Target, a RelE/StbE family addiction module toxin from Leptotrichia wadei: MKYKVIIREKAEKQLNKLDNSIKLKIMRYIKQNLNETDNPKKFGKALRYNLKGFWRYQVENYRIIAKIEESELFILVVQINKRDKIYI

Starting nanobody (VHH), numbered sequentially along the chain: QVQLQESGGGLVQAGGSLRLSCAVSGSTDTPMLMGWYRQAPGKQREFVASITDGGSTDYRDSVKGRFTISRDNAKNTVYLQMNSLKPEDTAVYYCNAYIIDKGLGRRLVSYWGQGTQVTVSS

The predicted pose of the binder on its target:
């Protein structure tokens, strides 16, 4: 069973503000590791405390923050920021 | 339905030039990323060049300085200008587009063209 990636509007806006070289690397990461995966947790780390229920994936100095919807087989990308700036 | 249509492939002598085109139809969403990949017989598909909706580009090292990717957002079309072609550039060239498809609830979808053959003779 394969997961599909959904890009929330906030995350799309964050991507559009990035330097295009890192935007390209992040989009390639999503294509290669998240889109159509059968194991969305493989490269991610579960977040704790105020971000419990979310997962993060790292690309250089950036983090992709996502929620894994197992019943729907979706990876909902909610935020993409530098690893020291996460706002939910 | 989103469709990608490549054109411009053919047979050319080493040192020659070709210009590939890929038109995207069936979507009103601007692709976030478009690119070119290639596959020679018996080999894995490999990255050639990519371009974002903002115009930033990236290239495989072996084609830098010889290939130029560009896009025309008004025509929803991406181009690959290939100069100084070498026999090792011989492959089927595939167009790719990533679209956040708002008609599919913002699902990120990767669309591929059918490929166009490029053959470079020595």
């Amino acid at each position: 069973m394969k997961y599909k990636v959904i890009i929330r509007e906030k995350a799309e806006k964050q991507l559009n503000k990035l330097d295009n070289s890192i935007k390209l690397k992040i989009m390639r990461y999503i294509k290669q590791n998240l889109n159509e995966t059968d194991n969305p947790k493989k490269f991610g780390k579960a977040l704790r405390y105020n971000l419990k229920g979310f997962w993060r994936y790292q690309v250089e100095n950036y983090r992709i923050i996502a929620k894994i919807e197992e019943s729907e087989l979706f990876i909902l990308v909610v935020q993409i920021n530098k690893r020291d700036k996460i706002y939910i | 339905q989103v469709q990608l249509q490549e054109s411009g492939g053919g047979l050319v002598q080493a040192g020659g030039s070709l210009r590939l085109s890929c038109a995207v139809s069936g979507s009103t969403d601007t692709p976030m990323l478009m690119g070119w990949y290639r596959q020679a017989p018996g080999k894995q598909r490999e990255f050639v060049a990519s371009i974002t909706d903002g115009g930033s580009t990236d290239y495989r090292d072996s084609v830098k300085g010889r290939f130029t990717i560009s896009r025309d957002n008004a025509k929803n079309t991406v181009y690959l200008q290939m100069n100084s072609l070498k026999p090792e550039d011989t492959a089927v060239y595939y167009c790719n587009a990533y679209i956040i498809d708002k008609g599919l609830g913002r699902r990120l979808v990767s669309y591929w063209g059918q490929g166009t053959q490029v053959t470079v003779s020595s």

The target site combined a helical face, including Glu12, Asn20, Lys23, Leu24, Met27, Arg28 and Lys31, with a strand running from Lys4 to Ile7. The binder's CDR1 and CDR2 lay against the helices, while CDR3 reached both the helices and the strand. All the structures, and every gain, loss or neutral effect described here, were computational estimates rather than measurements.

## Step 1: M32Y+S56G

What M32Y+S56G produced was tighter predicted binding than the starting design, and the variant became the parent sequence. In CDR1, Met32 had rested against target Leu15. Tyr32 kept that contact and added hydrogen bonds to target Glu12 and Asn16, while in CDR2, Gly56 gave up most of the serine's contact with target Asn20. A ring tipped with a hydroxyl plausibly suited the partly polar patch around target Leu15, although neither substitution was tested alone.

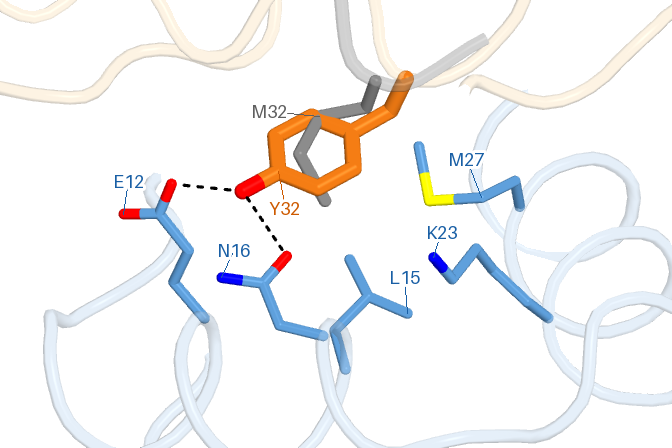
M32Y with target Glu12, Leu15 and Asn16, showing the old side chain in gray, the new one in orange and target residues in blue. These views use one predicted model apiece and draw its polar contacts as dashes; the text counts only contacts that most of the models share.

## Step 2: Y98L

Carrying Y98L, the binder improved in predicted binding, and the substitution was kept. Tyr98 in CDR3 had touched target Lys31 and hydrogen-bonded to Asn35, whereas Leu98 sat against target Met27 and Lys31. Binder Leu33 gained contact with target Arg28, and binder Asn96 lost its hydrogen bond to Lys31. A compact hydrophobic fit beside the methionine may have outweighed the lost polar interactions.

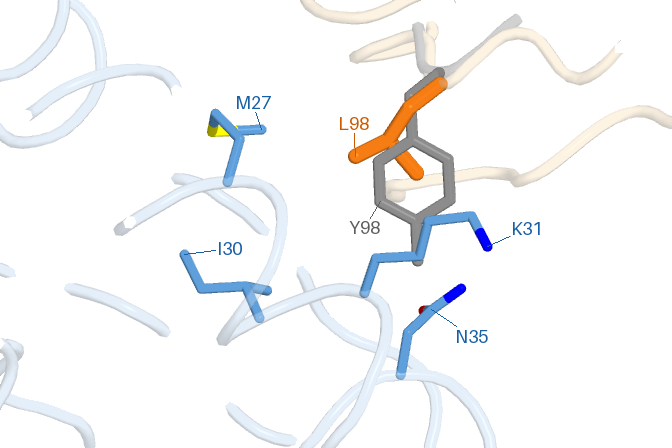
Y98L with target Met27, Ile30, Lys31 and Asn35.

## Step 3: T28D+R107L

The T28D+R107L variant was expected to bind on par with the parent sequence, which stayed in place. Position 28 in CDR1 had no lasting target contact with either side chain. In CDR3, Leu107 still lay against target Lys4 and removed the arginine's like charge there, but gave up a salt bridge to target Glu36. Binder Arg106 also lost a hydrogen bond to target Ile7, and binder Leu108 its contact with target Ile30, so gains and losses may have cancelled.

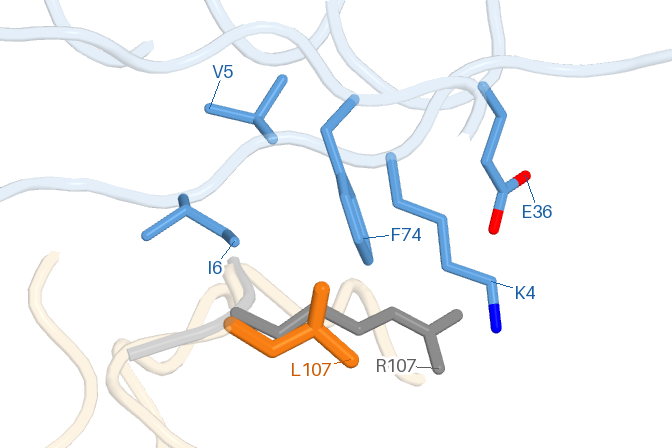
R107L with target Lys4, Ile6 and Glu36.

## Step 4: K102R

Modelled with the target, the K102R variant seemed no different as a binder and was not carried forward. Lysine and arginine at this CDR3 position each formed a salt bridge with target Glu12, suggesting that either positive side chain could serve.

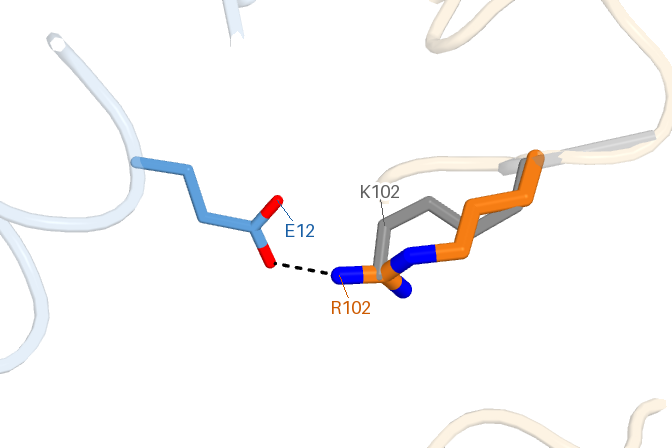
K102R with target Glu12.

## Step 5: T52R+G55R

T52R+G55R produced far weaker predicted binding and was discarded. In the parent's CDR2, Thr52 had hydrogen-bonded to target Asn20 and nestled against Lys23 and Leu24, while Gly55 only grazed Asn20. The variant could not be placed reliably on the target, so its contacts were unknown. Long, positive side chains near target Lys23 may have brought both crowding and repulsion.

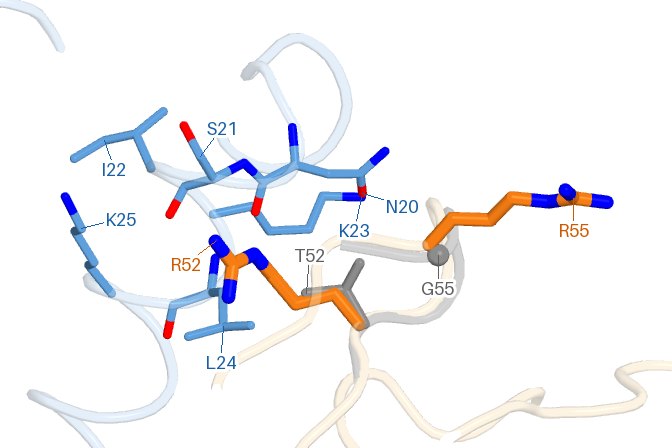
T52R+G55R laid onto the parent's pose, with target Asn20, Lys23 and Leu24.

## Step 6: L33R+R106K

With L33R+R106K, the binder was severely impaired in predicted binding, and the parent sequence stood. Leu33 in CDR1 had leaned on target Met27 and Arg28. Arg106 in CDR3 had hydrogen-bonded to the backbone of target Ile7 and formed a salt bridge with Glu12. No dependable complex emerged. A new positive charge beside target Arg28 or the loss of the guanidinium group at binder position 106 could have been responsible.

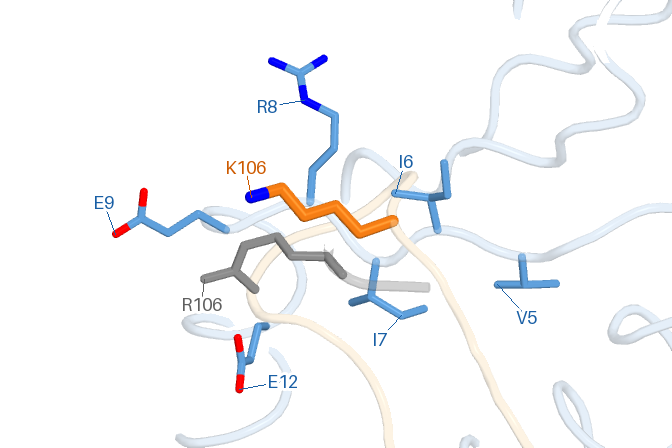
R106K laid onto the parent's pose, with target Ile7, Arg8, Glu9 and Glu12.

## Step 7: D53Y

The D53Y variant was predicted to bind much more weakly than the parent sequence and was dropped. Asp53 in CDR2 had formed a salt bridge with target Lys23. Tyr53 found no stable partner, and neighbouring binder Thr52 also lost touch with that lysine. Because the substitution came alone, it pointed to the charge pair as an important anchor for the loop.

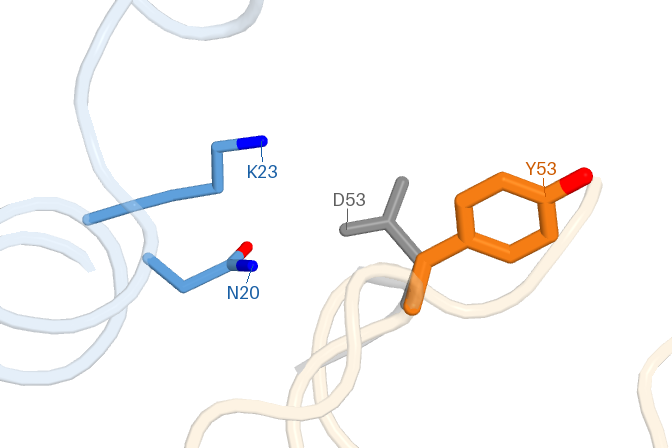
D53Y with target Asn20 and Lys23.

## Step 8: G54L

In the modelled complex, the G54L variant appeared to be a weaker binder, so this CDR2 glycine stayed. The backbone hydrogen bond to target Asn20 survived, while target Lys23 lost contact with binder Thr52 and gained it with Tyr32. These shifts did not clearly explain the decline. The loop may have needed glycine's backbone freedom.

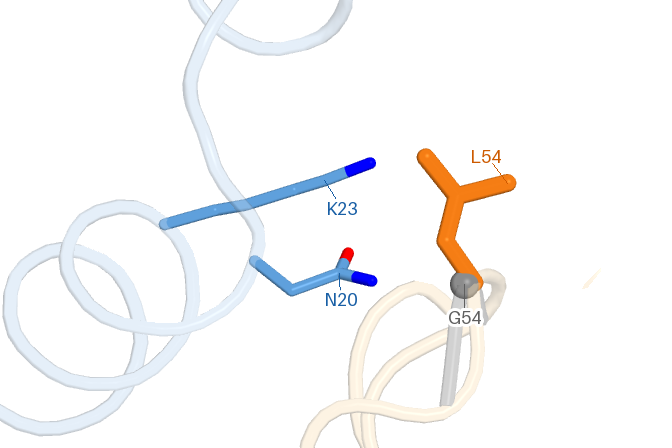
G54L with target Asn20 and Lys23.

## Step 9: L108G

What L108G produced was a large drop in predicted binding, and it was rejected. Leu108 in CDR3 had paired backbone to backbone with target Val5 and set its side chain against Val5 and Ile30. The variant had no trustworthy placement. Glycine can still make backbone hydrogen bonds, so the likelier costs were lost hydrophobic contact and a floppier strand.

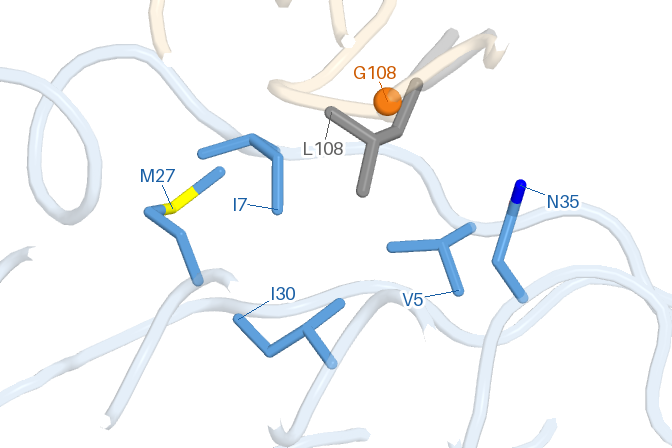
L108G laid onto the parent's pose, with target Val5, Ile7, Met27 and Ile30.

## Step 10: Y32G+D53R+G54Q+S110M

Carrying Y32G+D53R+G54Q+S110M, the binder fell far below the parent sequence in predicted binding and was set aside. Its position on the target was uncertain. Gly32 removed the ring that had met target Glu12, Leu15 and Asn16, and Arg53 reversed the charge facing target Lys23. Gln54 replaced the CDR2 glycine, and Met110 a CDR3 serine that had only brushed target Lys31 and Asn35. The charge reversal was a plausible cause given step 7, but the effects could not be separated.

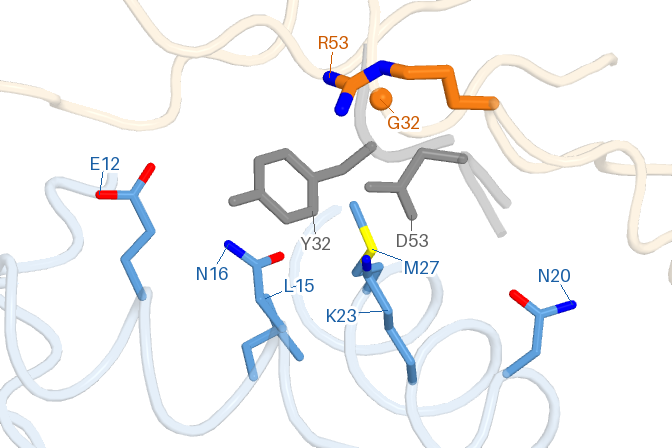
Y32G+D53R with target Glu12, Leu15, Asn16 and Lys23.

## Step 11: T52V+N96D+R107L+S110D

The T52V+N96D+R107L+S110D variant was expected to bind more strongly and became the new parent sequence. In CDR3, Asp96 and Asp110 each formed a salt bridge with target Lys31, which their neutral predecessors had scarcely reached. Val52 traded threonine's hydrogen bond to target Asn20 for nonpolar contact and stayed against Lys23 and Leu24. Leu107 again lay on target Lys4 without the bridge to Glu36.

Binder Leu98 lost contact with target Lys31, as did binder Leu108 with target Ile30. Surrounding the lysine with negative charge was an attractive explanation for the gain, though no substitution was isolated.

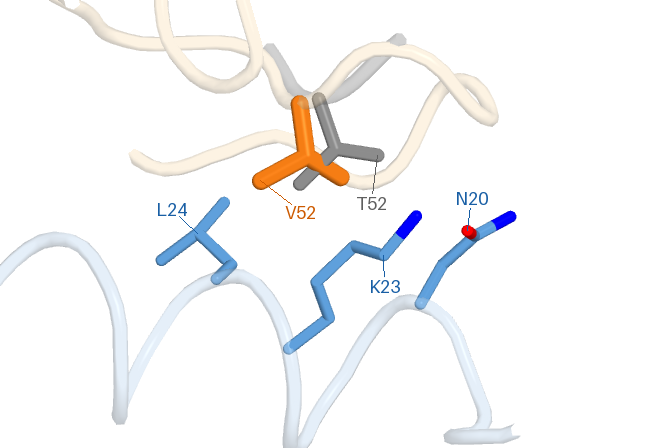
T52V with target Asn20, Lys23 and Leu24.

## Step 12: R106Y

Modelled in complex, the R106Y variant seemed to bind about as well as the parent sequence and was not adopted. Tyr106 kept the backbone pairing with target Ile7 and still touched Ile7 and Glu9. It lacked arginine's side-chain hydrogen bond to Ile7 and salt bridge to Glu12, and binder Tyr37 lost its hydrogen bond to target Lys31. Backbone pairing and packing may therefore have mattered more here than charge, which cast some suspicion on L33R in step 6.

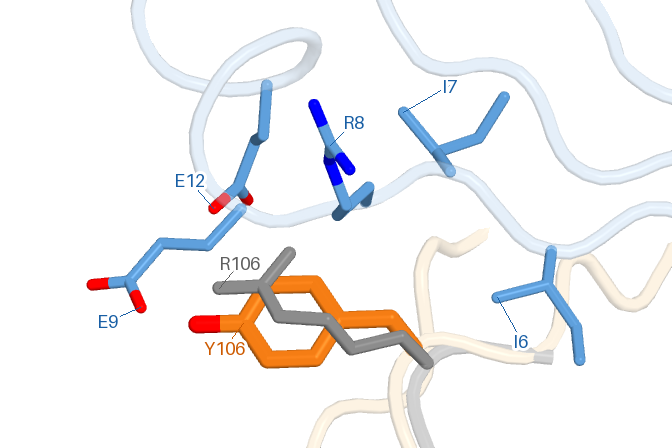
R106Y with target Ile7, Arg8, Glu9 and Glu12.

## Step 13: Y32V+L33D+G55A+T57S

Y32V+L33D+G55A+T57S gave weaker computed binding and was not kept. Val32 touched only target Met27, losing the hydrogen bonds to Glu12 and Asn16. Asp33 exchanged packing against target Met27 and Arg28 for a salt bridge with Lys31. In CDR2, Ala55 met target Asn20 and Lys23, Ser57 remained marginal, and Asp53 lost its salt bridge to Lys23. The new contacts apparently did not repay these losses.

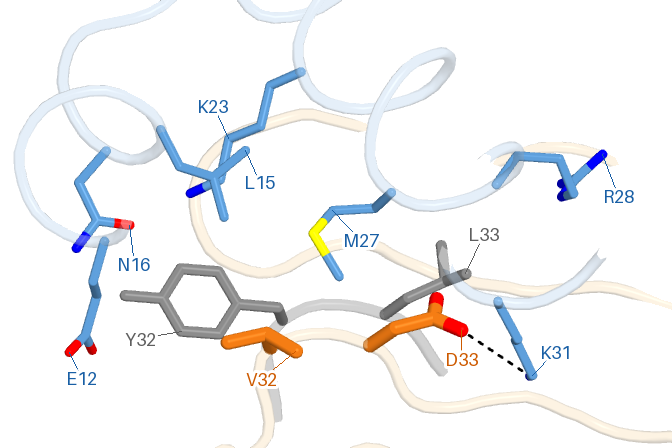
Y32V+L33D with target Glu12, Asn16, Met27, Arg28 and Lys31.

## Step 14: G56L+D110E

With G56L+D110E, predicted binding was impaired, and the parent sequence was retained. Leu56 reached target Asn20, Ser21 and Leu24, where glycine had made little contact, and Glu110 preserved the salt bridge with target Lys31. However, binder Leu33 and Phe47 came away from target Arg28, and binder Asp58 from target Leu24. The added bulk may have shifted the binder off its existing contacts.

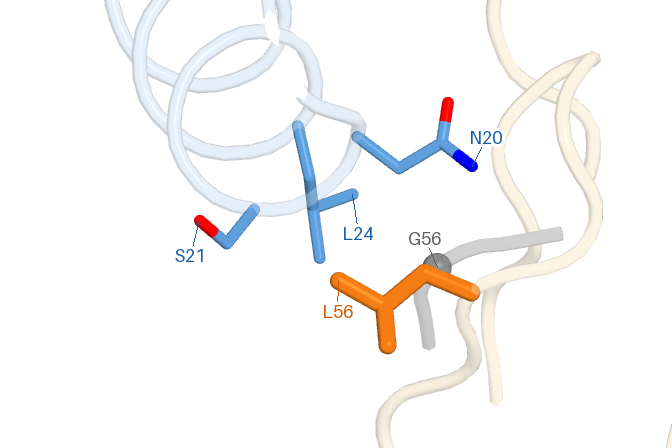
G56L with target Asn20, Ser21 and Leu24.

## Step 15: Y32M+V52T+L98Y+D110S

The Y32M+V52T+L98Y+D110S variant was predicted to bind far more weakly than the parent sequence and was discarded. Each substitution restored a starting residue. Met32 lost the hydrogen bonds to target Glu12 and Asn16, and Ser110 the salt bridge to target Lys31. Thr52 regained its hydrogen bond to target Asn20, and Tyr98 its contact with target Asn35, evidently without compensating. This supported the earlier substitutions as a group.

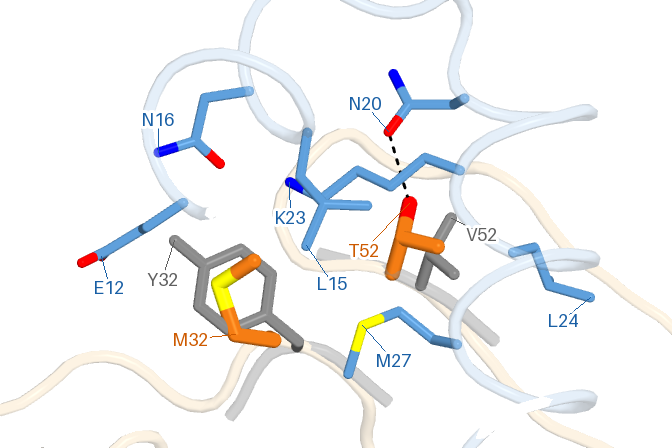
Y32M+V52T with target Glu12, Asn16, Asn20 and Leu24.

## Step 16: V52F+I100F+L107F+L108M

As modelled, the V52F+I100F+L107F+L108M variant seemed a much weaker binder and was rejected. Phe52 lost contact with target Asn20, while in CDR3, Phe100 added target Met27 and Phe107 added target Ile6. Met108 kept its backbone bond to target Val5, but its side chain moved to Ile30, Lys31 and Asn35. Binder Tyr32 lost its hydrogen bond to target Glu12, and binder Asp53 its salt bridge to target Lys23. The larger side chains may together have pushed these polar pairs apart.

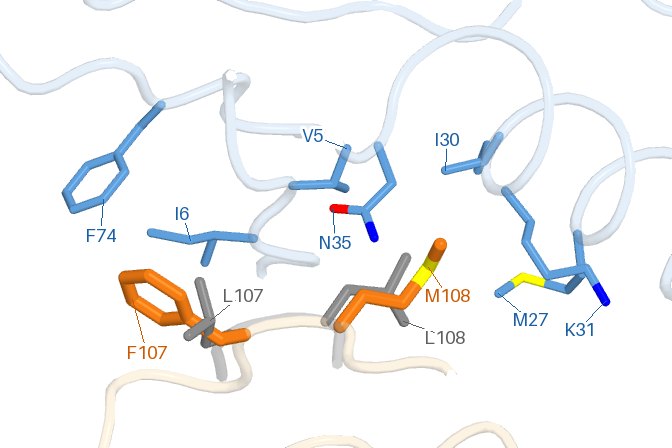
L107F+L108M with target Val5, Ile6, Ile30, Lys31 and Asn35.

## Final design and what the predictions favored

The best design came from step 11 and carried M32Y+T52V+S56G+N96D+Y98L+R107L+S110D. Its predicted binding was far better than that of the starting design, and its interface was modelled with confidence.

Final sequence: QVQLQESGGGLVQAGGSLRLSCAVSGSTDTPYLMGWYRQAPGKQREFVASIVDGGGTDYRDSVKGRFTISRDNAKNTVYLQMNSLKPEDTAVYYCDALIIDKGLGRLLVDYWGQGTQVTVSS

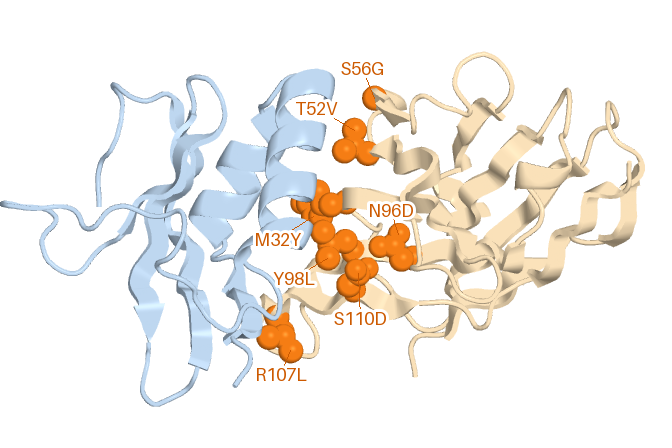
The final complex, with the target in pale blue, the binder in pale orange and side chains that differ from the start as orange spheres.

The predictions favored acidic binder residues facing the target's basic helical surface: Asp53 at Lys23, Asp58 at Arg28, and Asp96 and Asp110 at Lys31. Near target Glu12, they favored a hydrogen-bonding tyrosine at binder position 32 and accepted lysine or arginine at 102. Moderately sized hydrophobic residues at binder positions 33, 52, 98 and 100 supplied the packing. Along the target strand, the preferred arrangement was backbone pairing through binder positions 106 and 108, with arginine or tyrosine at the former and leucine at the latter.

The clearest changes to avoid in the binder were replacing Asp53 with a bulky neutral residue, stripping the side chain from Leu108 and enlarging Gly54. Combined substitutions also argued against positive charge near target Lys23 or Arg28, and against extra bulk in CDR2 or CDR3 that gained new contacts at the cost of established ones.